The starting design was a 70-residue minibinder that lay with two helices against a MurR/RpiR family transcriptional regulator from Thomasclavelia.

Target sequence: MKVFLSQNILFKSNEEISEYLFQQCLDNLVATKENLDLATLLKIVQLFKESEDITFLGDEHDLDEFLLLQIKLLTSGKCAYLFKVSETKTVRSYFFNENSVVVIINVCDGFFHYHDALENAKEVGAKVIYISQDYNKEVADKVDIFYRYGVEWSINTGYVSLYYIGELLEKLCIRNF

Starting binder: SEEMKRLPRKIVIENVVMAYKYLLREARKAGNDSERLAEIAQQVENLIRVAEKHGAVPPEEMREIFRQQE

Structure prediction before any mutation:
Amino acid sequence: MKVFLSQNILFKSNEEISEYLFQQCLDNLVATKENLDLATLLKIVQLFKESEDITFLGDEHDLDEFLLLQIKLLTSGKCAYLFKVSETKTVRSYFFNENSVVVIINVCDGFFHYHDALENAKEVGAKVIYISQDYNKEVADKVDIFYRYGVEWSINTGYVSLYYIGELLEKLCIRNF
Amino acid sequence: SEEMKRLPRKIVIENVVMAYKYLLREARKAGNDSERLAEIAQQVENLIRVAEKHGAVPPEEMREIFRQQE
């Protein structure tokens, strides 16, 4: 429904579209910065450091914001992989073990799409990190780290903020590995 | 089963190929920067090692480049 509601906004000019988009991105990024939990981000970096492998799980658009982090990790010799959520059943069979870290990135999908992957990760003792704009207590009670970014329940998906978080994690890995 | 084993190797190969293509682009940008080019060569070697650790065969073109170095 968020996509349809945003498409119904009437703009008087192209300049209004530009200004609207800028303000939405700015508000989201400011909220992300004001609520930045550096201590938790450093815990994530420590989990990455300790892990044998890292799997970033999400839809293609959500994963794009973490591409540079994943490439940096992989080209440094860390076993870090992007895995589309549509393939989660096959992941549970082969990748996760007690020394794995699974990073679920869920911008605006229902949690249902990630349930099987989460349960598989927990069964094998892998650590689970969940990154989302909207808090979900049921998920938060099941994962090792729940990291919230952006503006909760906003129609803006917060991809600029998510990109910032991904890039920040990359720089923190470089400094602390 | 064989099909189940192929899925992990496929994922590893896809990720290695994507990172390798990124490194080729970085090499083109580096031009004559020998320090940067040496770093990229090490990163390619790391990609091959990751693929082999997981039982995945790196793309033939990646292996051919390093065969000429040996």

The binder's first helix ran from the target's Phe95, across the strand bearing Tyr81 and Phe83, to the helix spanning Leu67 to Thr75. Its second helix covered the end of that target helix and the loop around Gly77. All structures and outcomes here were computed from models of the interface, not measured.

## Variant 1: N15F/A19T/V50M

In the N15F/A19T/V50M variant, the predicted interaction with the target was greatly weakened. Binder Asn15 had hydrogen-bonded to the target's Gln70 and Leu82 backbone, Ala19 had grazed Leu74 and Thr75, and Val50 had rested on Leu74, Gly77 and Tyr81. All the replacements were larger, so crowding was plausible, but the variant could not be placed reliably and no single swap could be blamed.

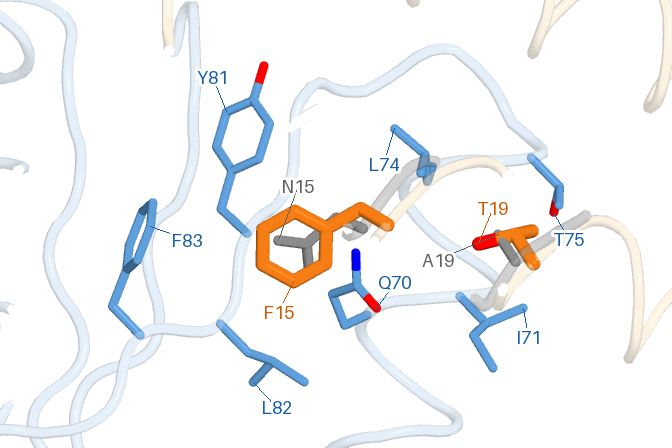
N15F and A19T near the target's Gln70, Leu74 and Tyr81, with old side chains gray, new ones orange and target residues blue. These views use one predicted model apiece and draw its polar contacts as dashes; the text follows the consensus of the predictions, so the two can differ.

## Variant 2: A56N

Predicted binding by the A56N variant far surpassed that of the running best, and the swap was kept. Neither residue at this binder loop position steadily touched the target. Elsewhere, Ala19 settled against the target's Leu74, while Gln43 lost its hydrogen bond to Thr75 and Val50 left Leu74 and Tyr81. These contacts did not explain the gain, though a change in loop shape may have contributed.

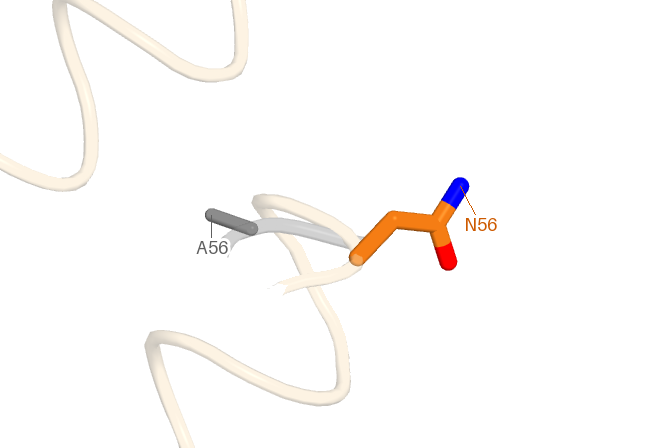
A56N, with the old binder laid onto the new pose and no target residue close enough to draw.

## Variant 3: V12L/A19R/K53G

The swaps V12L/A19R/K53G left the modelled hold much looser and were dropped. Binder Leu12 met the target's Tyr81 as valine had, and position 53 had no steady contact either way. Arg19 kept alanine's contact with Leu74, added Ile71 and hydrogen-bonded to Gln70. However, the pose shifted: despite some gains along the binder's second helix, Met18 and Tyr22 lost the target's Leu67 and Leu68. The long arginine may have displaced the first helix, though glycine could also have destabilized the second.

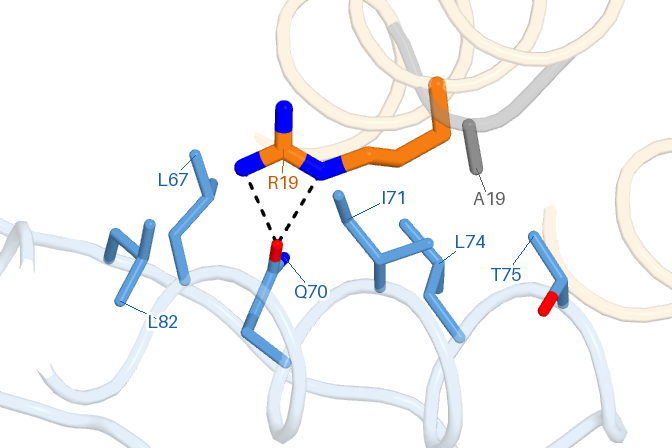
A19R beside the target's Gln70, Ile71 and Leu74.

## Variant 4: V50I

With V50I in place, predicted binding rose, giving a new running best. On the binder's second helix, Val50 had by now been touching the target's Gly77 and Cys79. Isoleucine retained these and also reached Leu74 and Lys78, so its extra carbon probably filled this spot better in this design.

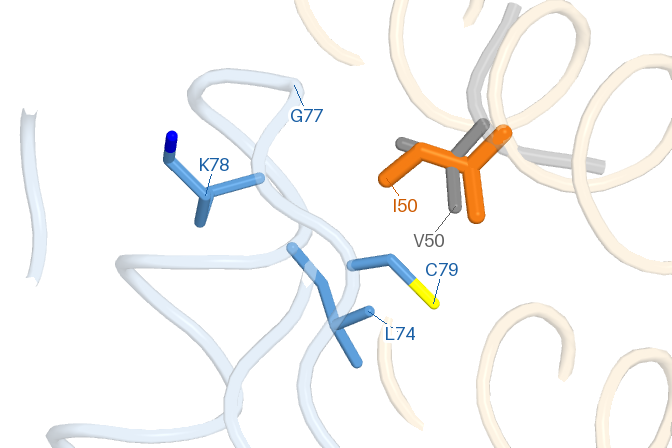
V50I against the target's Leu74, Gly77, Lys78 and Cys79.

## Variant 5: E3Q/A19R/L23F

E3Q/A19R/L23F yielded a binder predicted to grip far less firmly than the running best, which stayed. Binder Glu3 had made no steady contact, while Ala19 and Leu23 had lain against the target's Leu74 and Thr75, respectively. No trustworthy pose emerged. Arg19 had now appeared in two large losses, hinting at limited room there, although it was never tested alone.

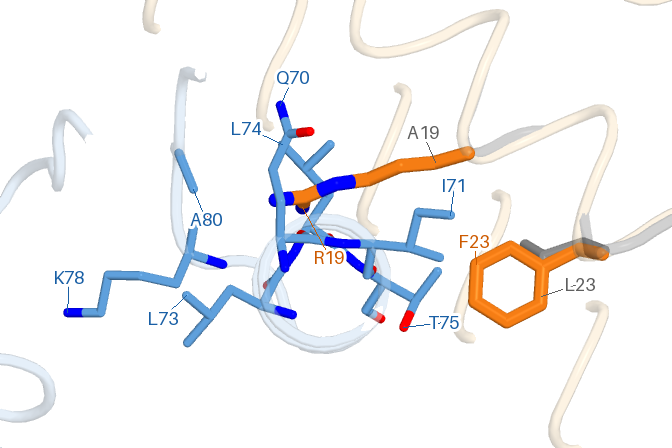
A19R and L23F laid onto the earlier design's pose, near the target's Ile71, Leu74 and Thr75.

## Variant 6: M4Q/P8R/M18K

M4Q/P8R/M18K was predicted to enhance affinity, and all three swaps were carried forward. Binder Gln4 reached the target's Tyr94, where methionine had made no steady contact. Arg8 kept proline's contact with Phe95 and added a hydrogen bond to the Tyr94 backbone. Lys18 lay along Leu67 as methionine had, and also hydrogen-bonded to Gln70. Meanwhile, binder Leu7 and Leu47 lost Phe95 and Thr75. The new contacts could have helped, as could removing a proline from a helix, but the credit could not be divided.

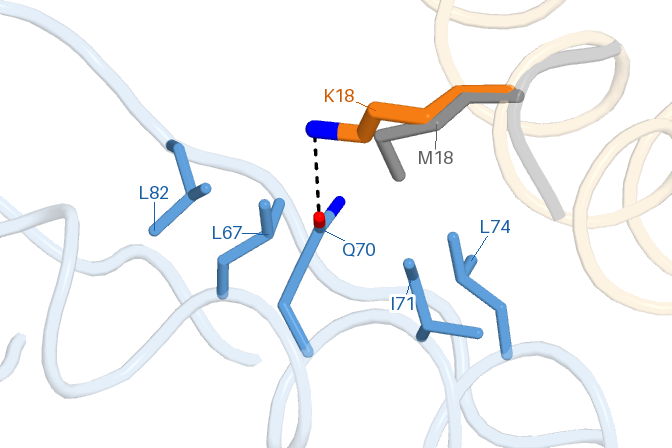
M18K beside the target's Leu67 and Gln70.

## Variant 7: R8L

In the R8L variant, the predicted interaction was preserved, and the running best kept arginine. Binder Leu8 gave up the target's Phe95 and the bond to the Tyr94 backbone, and only brushed Tyr81. Arginine's contacts therefore seemed dispensable.

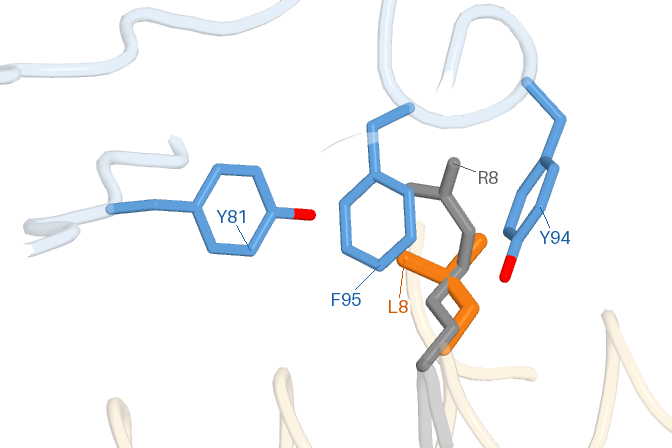
R8L near the target's Tyr81, Tyr94 and Phe95.

## Variant 8: K18R

Computed binding by the K18R variant resembled that of the running best, so lysine stayed. Both residues offered a long stem to the target's Leu67 and a hydrogen-bond donor to Gln70, which probably made them interchangeable. Binder Asn15 and Leu47 picked up Tyr81 and Thr75 without evident benefit.

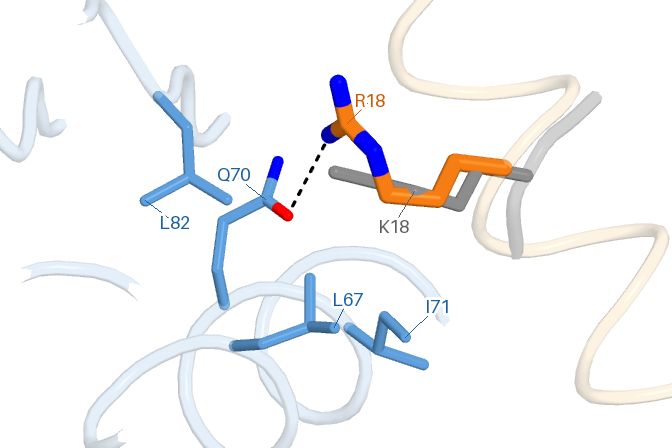
K18R next to the target's Leu67 and Gln70.

## Variant 9: R8F/N15H/I50D

The swaps R8F/N15H/I50D made the predicted hold much looser and were discarded. They replaced the binder residues that had bonded to the target's Tyr94 and Gln70 and nestled between Leu74 and Cys79. The resulting pose was too uncertain to read. Aspartate at 50 was a reasonable suspect, since burying a charge against a largely nonpolar patch is costly, but it was not isolated.

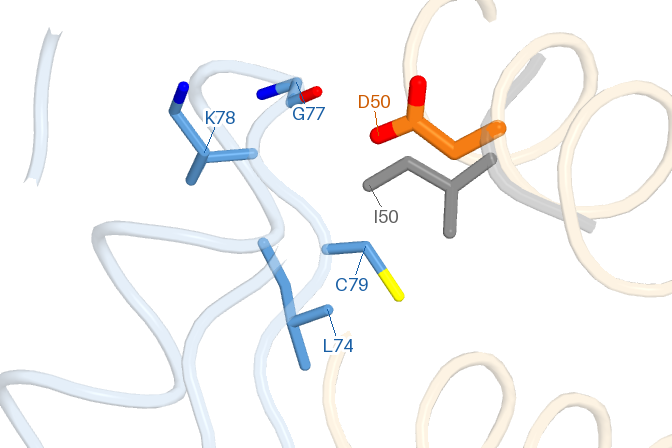
I50D laid onto the earlier design's pose, by the target's Leu74, Gly77, Lys78 and Cys79.

## Variant 10: I11V

With I11V in place, predicted binding stayed level, and the swap was not adopted. Valine on the binder's first helix touched the target's Tyr81, Phe83 and Phe95 just as isoleucine had. This aromatic cluster apparently accepted either branched nonpolar side chain.

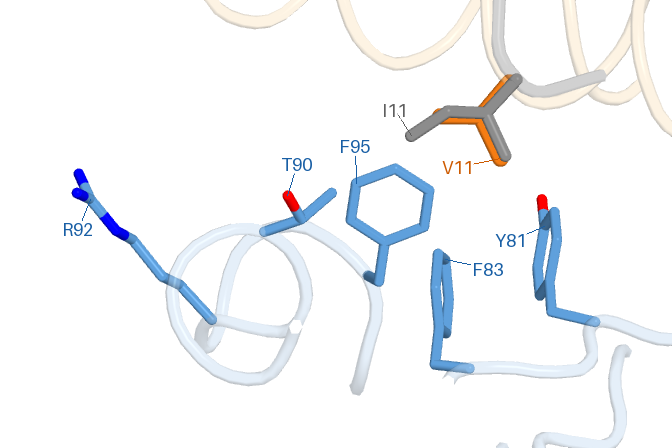
I11V among the target's Tyr81, Phe83 and Phe95.

## Variant 11: R49A

R49A yielded a binder expected to grip about as firmly as the running best, which was retained. Neither residue at this second-helix position steadily met the target. A salt bridge appeared between binder Lys53 and the target's Glu52, but brought no net gain.

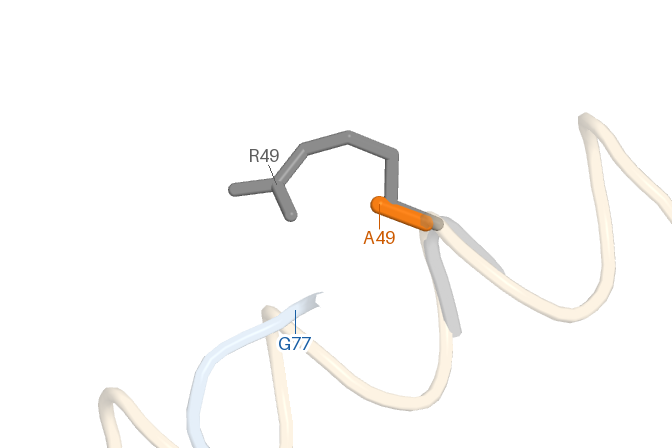
R49A near the target's Gly77.

## Variant 12: I11V/K18M/N56G

I11V/K18M/N56G was predicted to be affinity-neutral and was not kept. Binder Val11 again held the aromatic cluster, Met18 retained the target's Leu67 without the bond to Gln70, and Leu47 regained Thr75. Gly56, like asparagine, made no steady contact. Unless the swaps offset one another, neither Lys18's bond nor Asn56's side chain was essential.

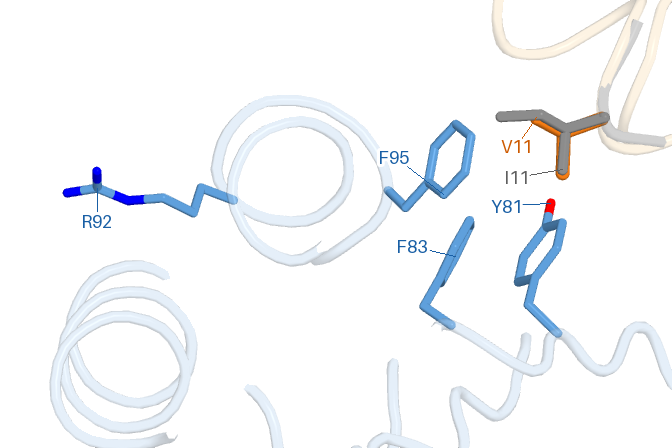
I11V with the target's Tyr81, Phe83 and Phe95.

## Variant 13: N15F

In the N15F variant, the modelled interaction was maintained, leaving the running best unchanged. Binder Phe15 traded asparagine's hydrogen bond to the target's Gln70 for contact with Gln70, Tyr81, Leu82 and Phe83. The added surface may have compensated for the lost bond. This shifted suspicion in variant 1 toward the other swaps or their combination, although the surrounding design had since changed.

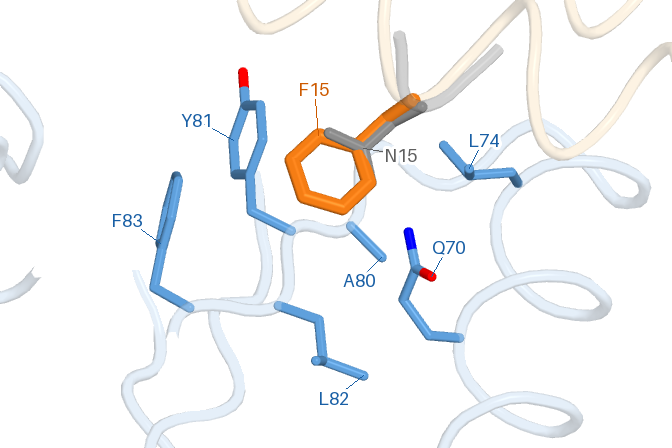
N15F against the target's Gln70, Tyr81, Leu82 and Phe83.

## Variant 14: R49K

Predicted binding by the R49K variant was close to that of the running best, and arginine stayed. Lysine preserved the binder's charge and likewise found no steady partner on the target, consistent with position 49 contributing little.

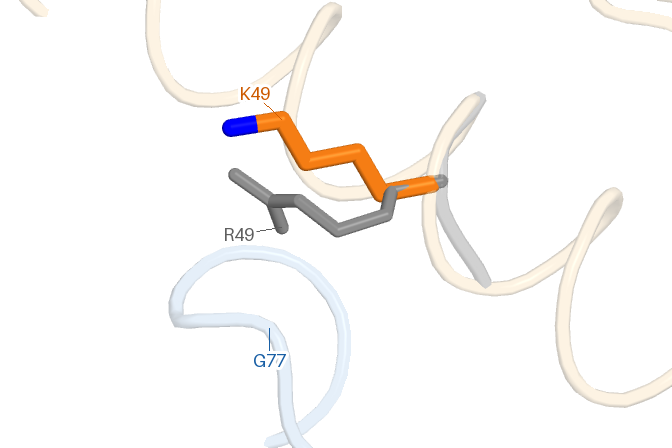
R49K near the target's Gly77.

## Variant 15: L7Q

The swap L7Q left the computed hold neither tighter nor looser and was set aside. Binder Leu7 had only skimmed the target's Tyr94, whereas glutamine hydrogen-bonded to it. At the edge of the interface, such a bond may do little more than replace one to water.

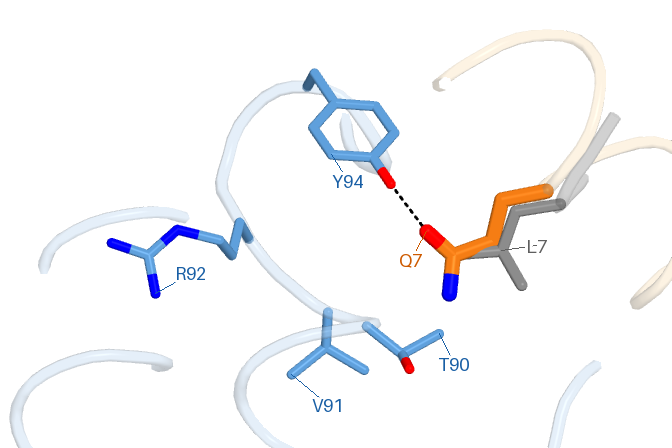
L7Q beside the target's Tyr94.

## Variant 16: I50V

With I50V in place, predicted binding held steady, and isoleucine was retained. Binder Val50 kept the target's Gly77 and Cys79 but lost Leu74 and Lys78, while Asn46 and Leu47 gained contact with Thr75. Those gains may have made up the difference, suggesting that isoleucine's earlier advantage depended on the rest of the design.

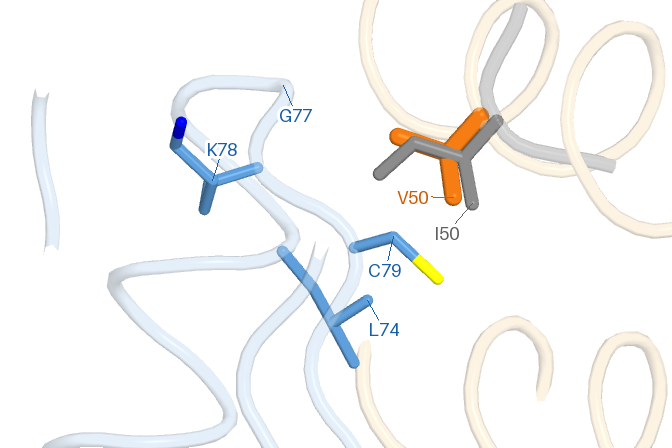
I50V by the target's Leu74, Gly77, Lys78 and Cys79.

## Variant 17: R8T/N15Y/Y22F

R8T/N15Y/Y22F yielded a binder predicted to grip less firmly than the running best, and was not adopted. Binder Thr8 kept the target's Phe95 but lost the bond to Tyr94. Tyr15 lay against Gln70, Tyr81 and Leu82, exchanging the Gln70 hydrogen bond for one to the Leu82 backbone. Phe22 covered Leu68, Ile71 and Lys72 as tyrosine had. The lost bonds had each been dispensable alone, so the contacts left the decline unexplained; losing both, or threonine's poor fit to helices, may have mattered.

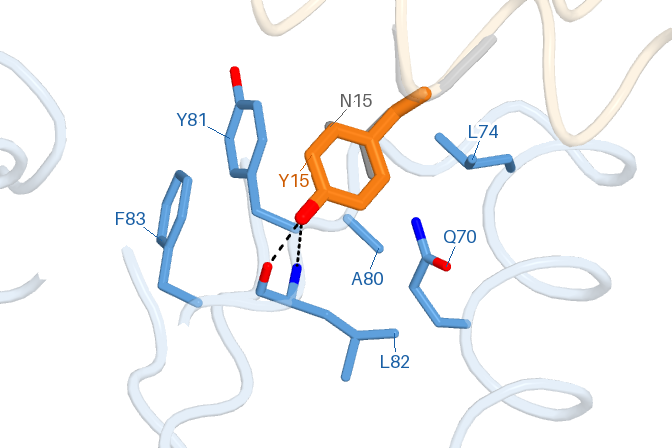
N15Y near the target's Gln70, Tyr81 and Leu82.

## The final design

The best design overall was variant 6, carrying M4Q/P8R/M18K/V50I/A56N. Its interface was confidently modelled, and its predicted binding far exceeded that of the start.

Final binder: SEEQKRLRRKIVIENVVKAYKYLLREARKAGNDSERLAEIAQQVENLIRIAEKHGNVPPEEMREIFRQQE

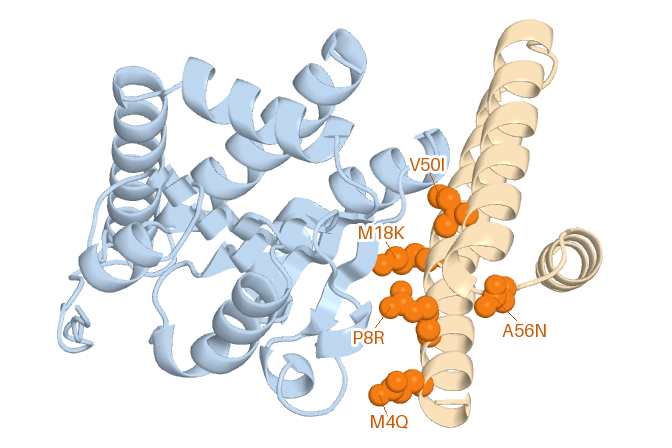
The whole final complex, with the target pale blue, the binder pale orange and side chains that differ from the start as orange spheres.

The predictions favored a largely nonpolar interface. Binder position 11 suited isoleucine or valine against the target's Tyr81, Phe83 and Phe95, with Val12 alongside. Ala19, Tyr22, Leu23 and Leu47 covered the target helix from Leu68 to Thr75, and Asn46 bonded to the Thr75 backbone. Position 50 suited a branched nonpolar residue against the Gly77 loop, with isoleucine matching or beating valine.

Binder position 18 accepted long side chains beside the target's Leu67, position 15 took asparagine or phenylalanine, and 7, 8 and 49 tolerated the single swaps tried. Extra polar contacts did not reliably help. The largest predicted gain came from asparagine replacing alanine at loop position 56, without steady target contact. The predictions argued against enlarging Ala19 or placing a charge at 50, though both warnings rested on combined swaps.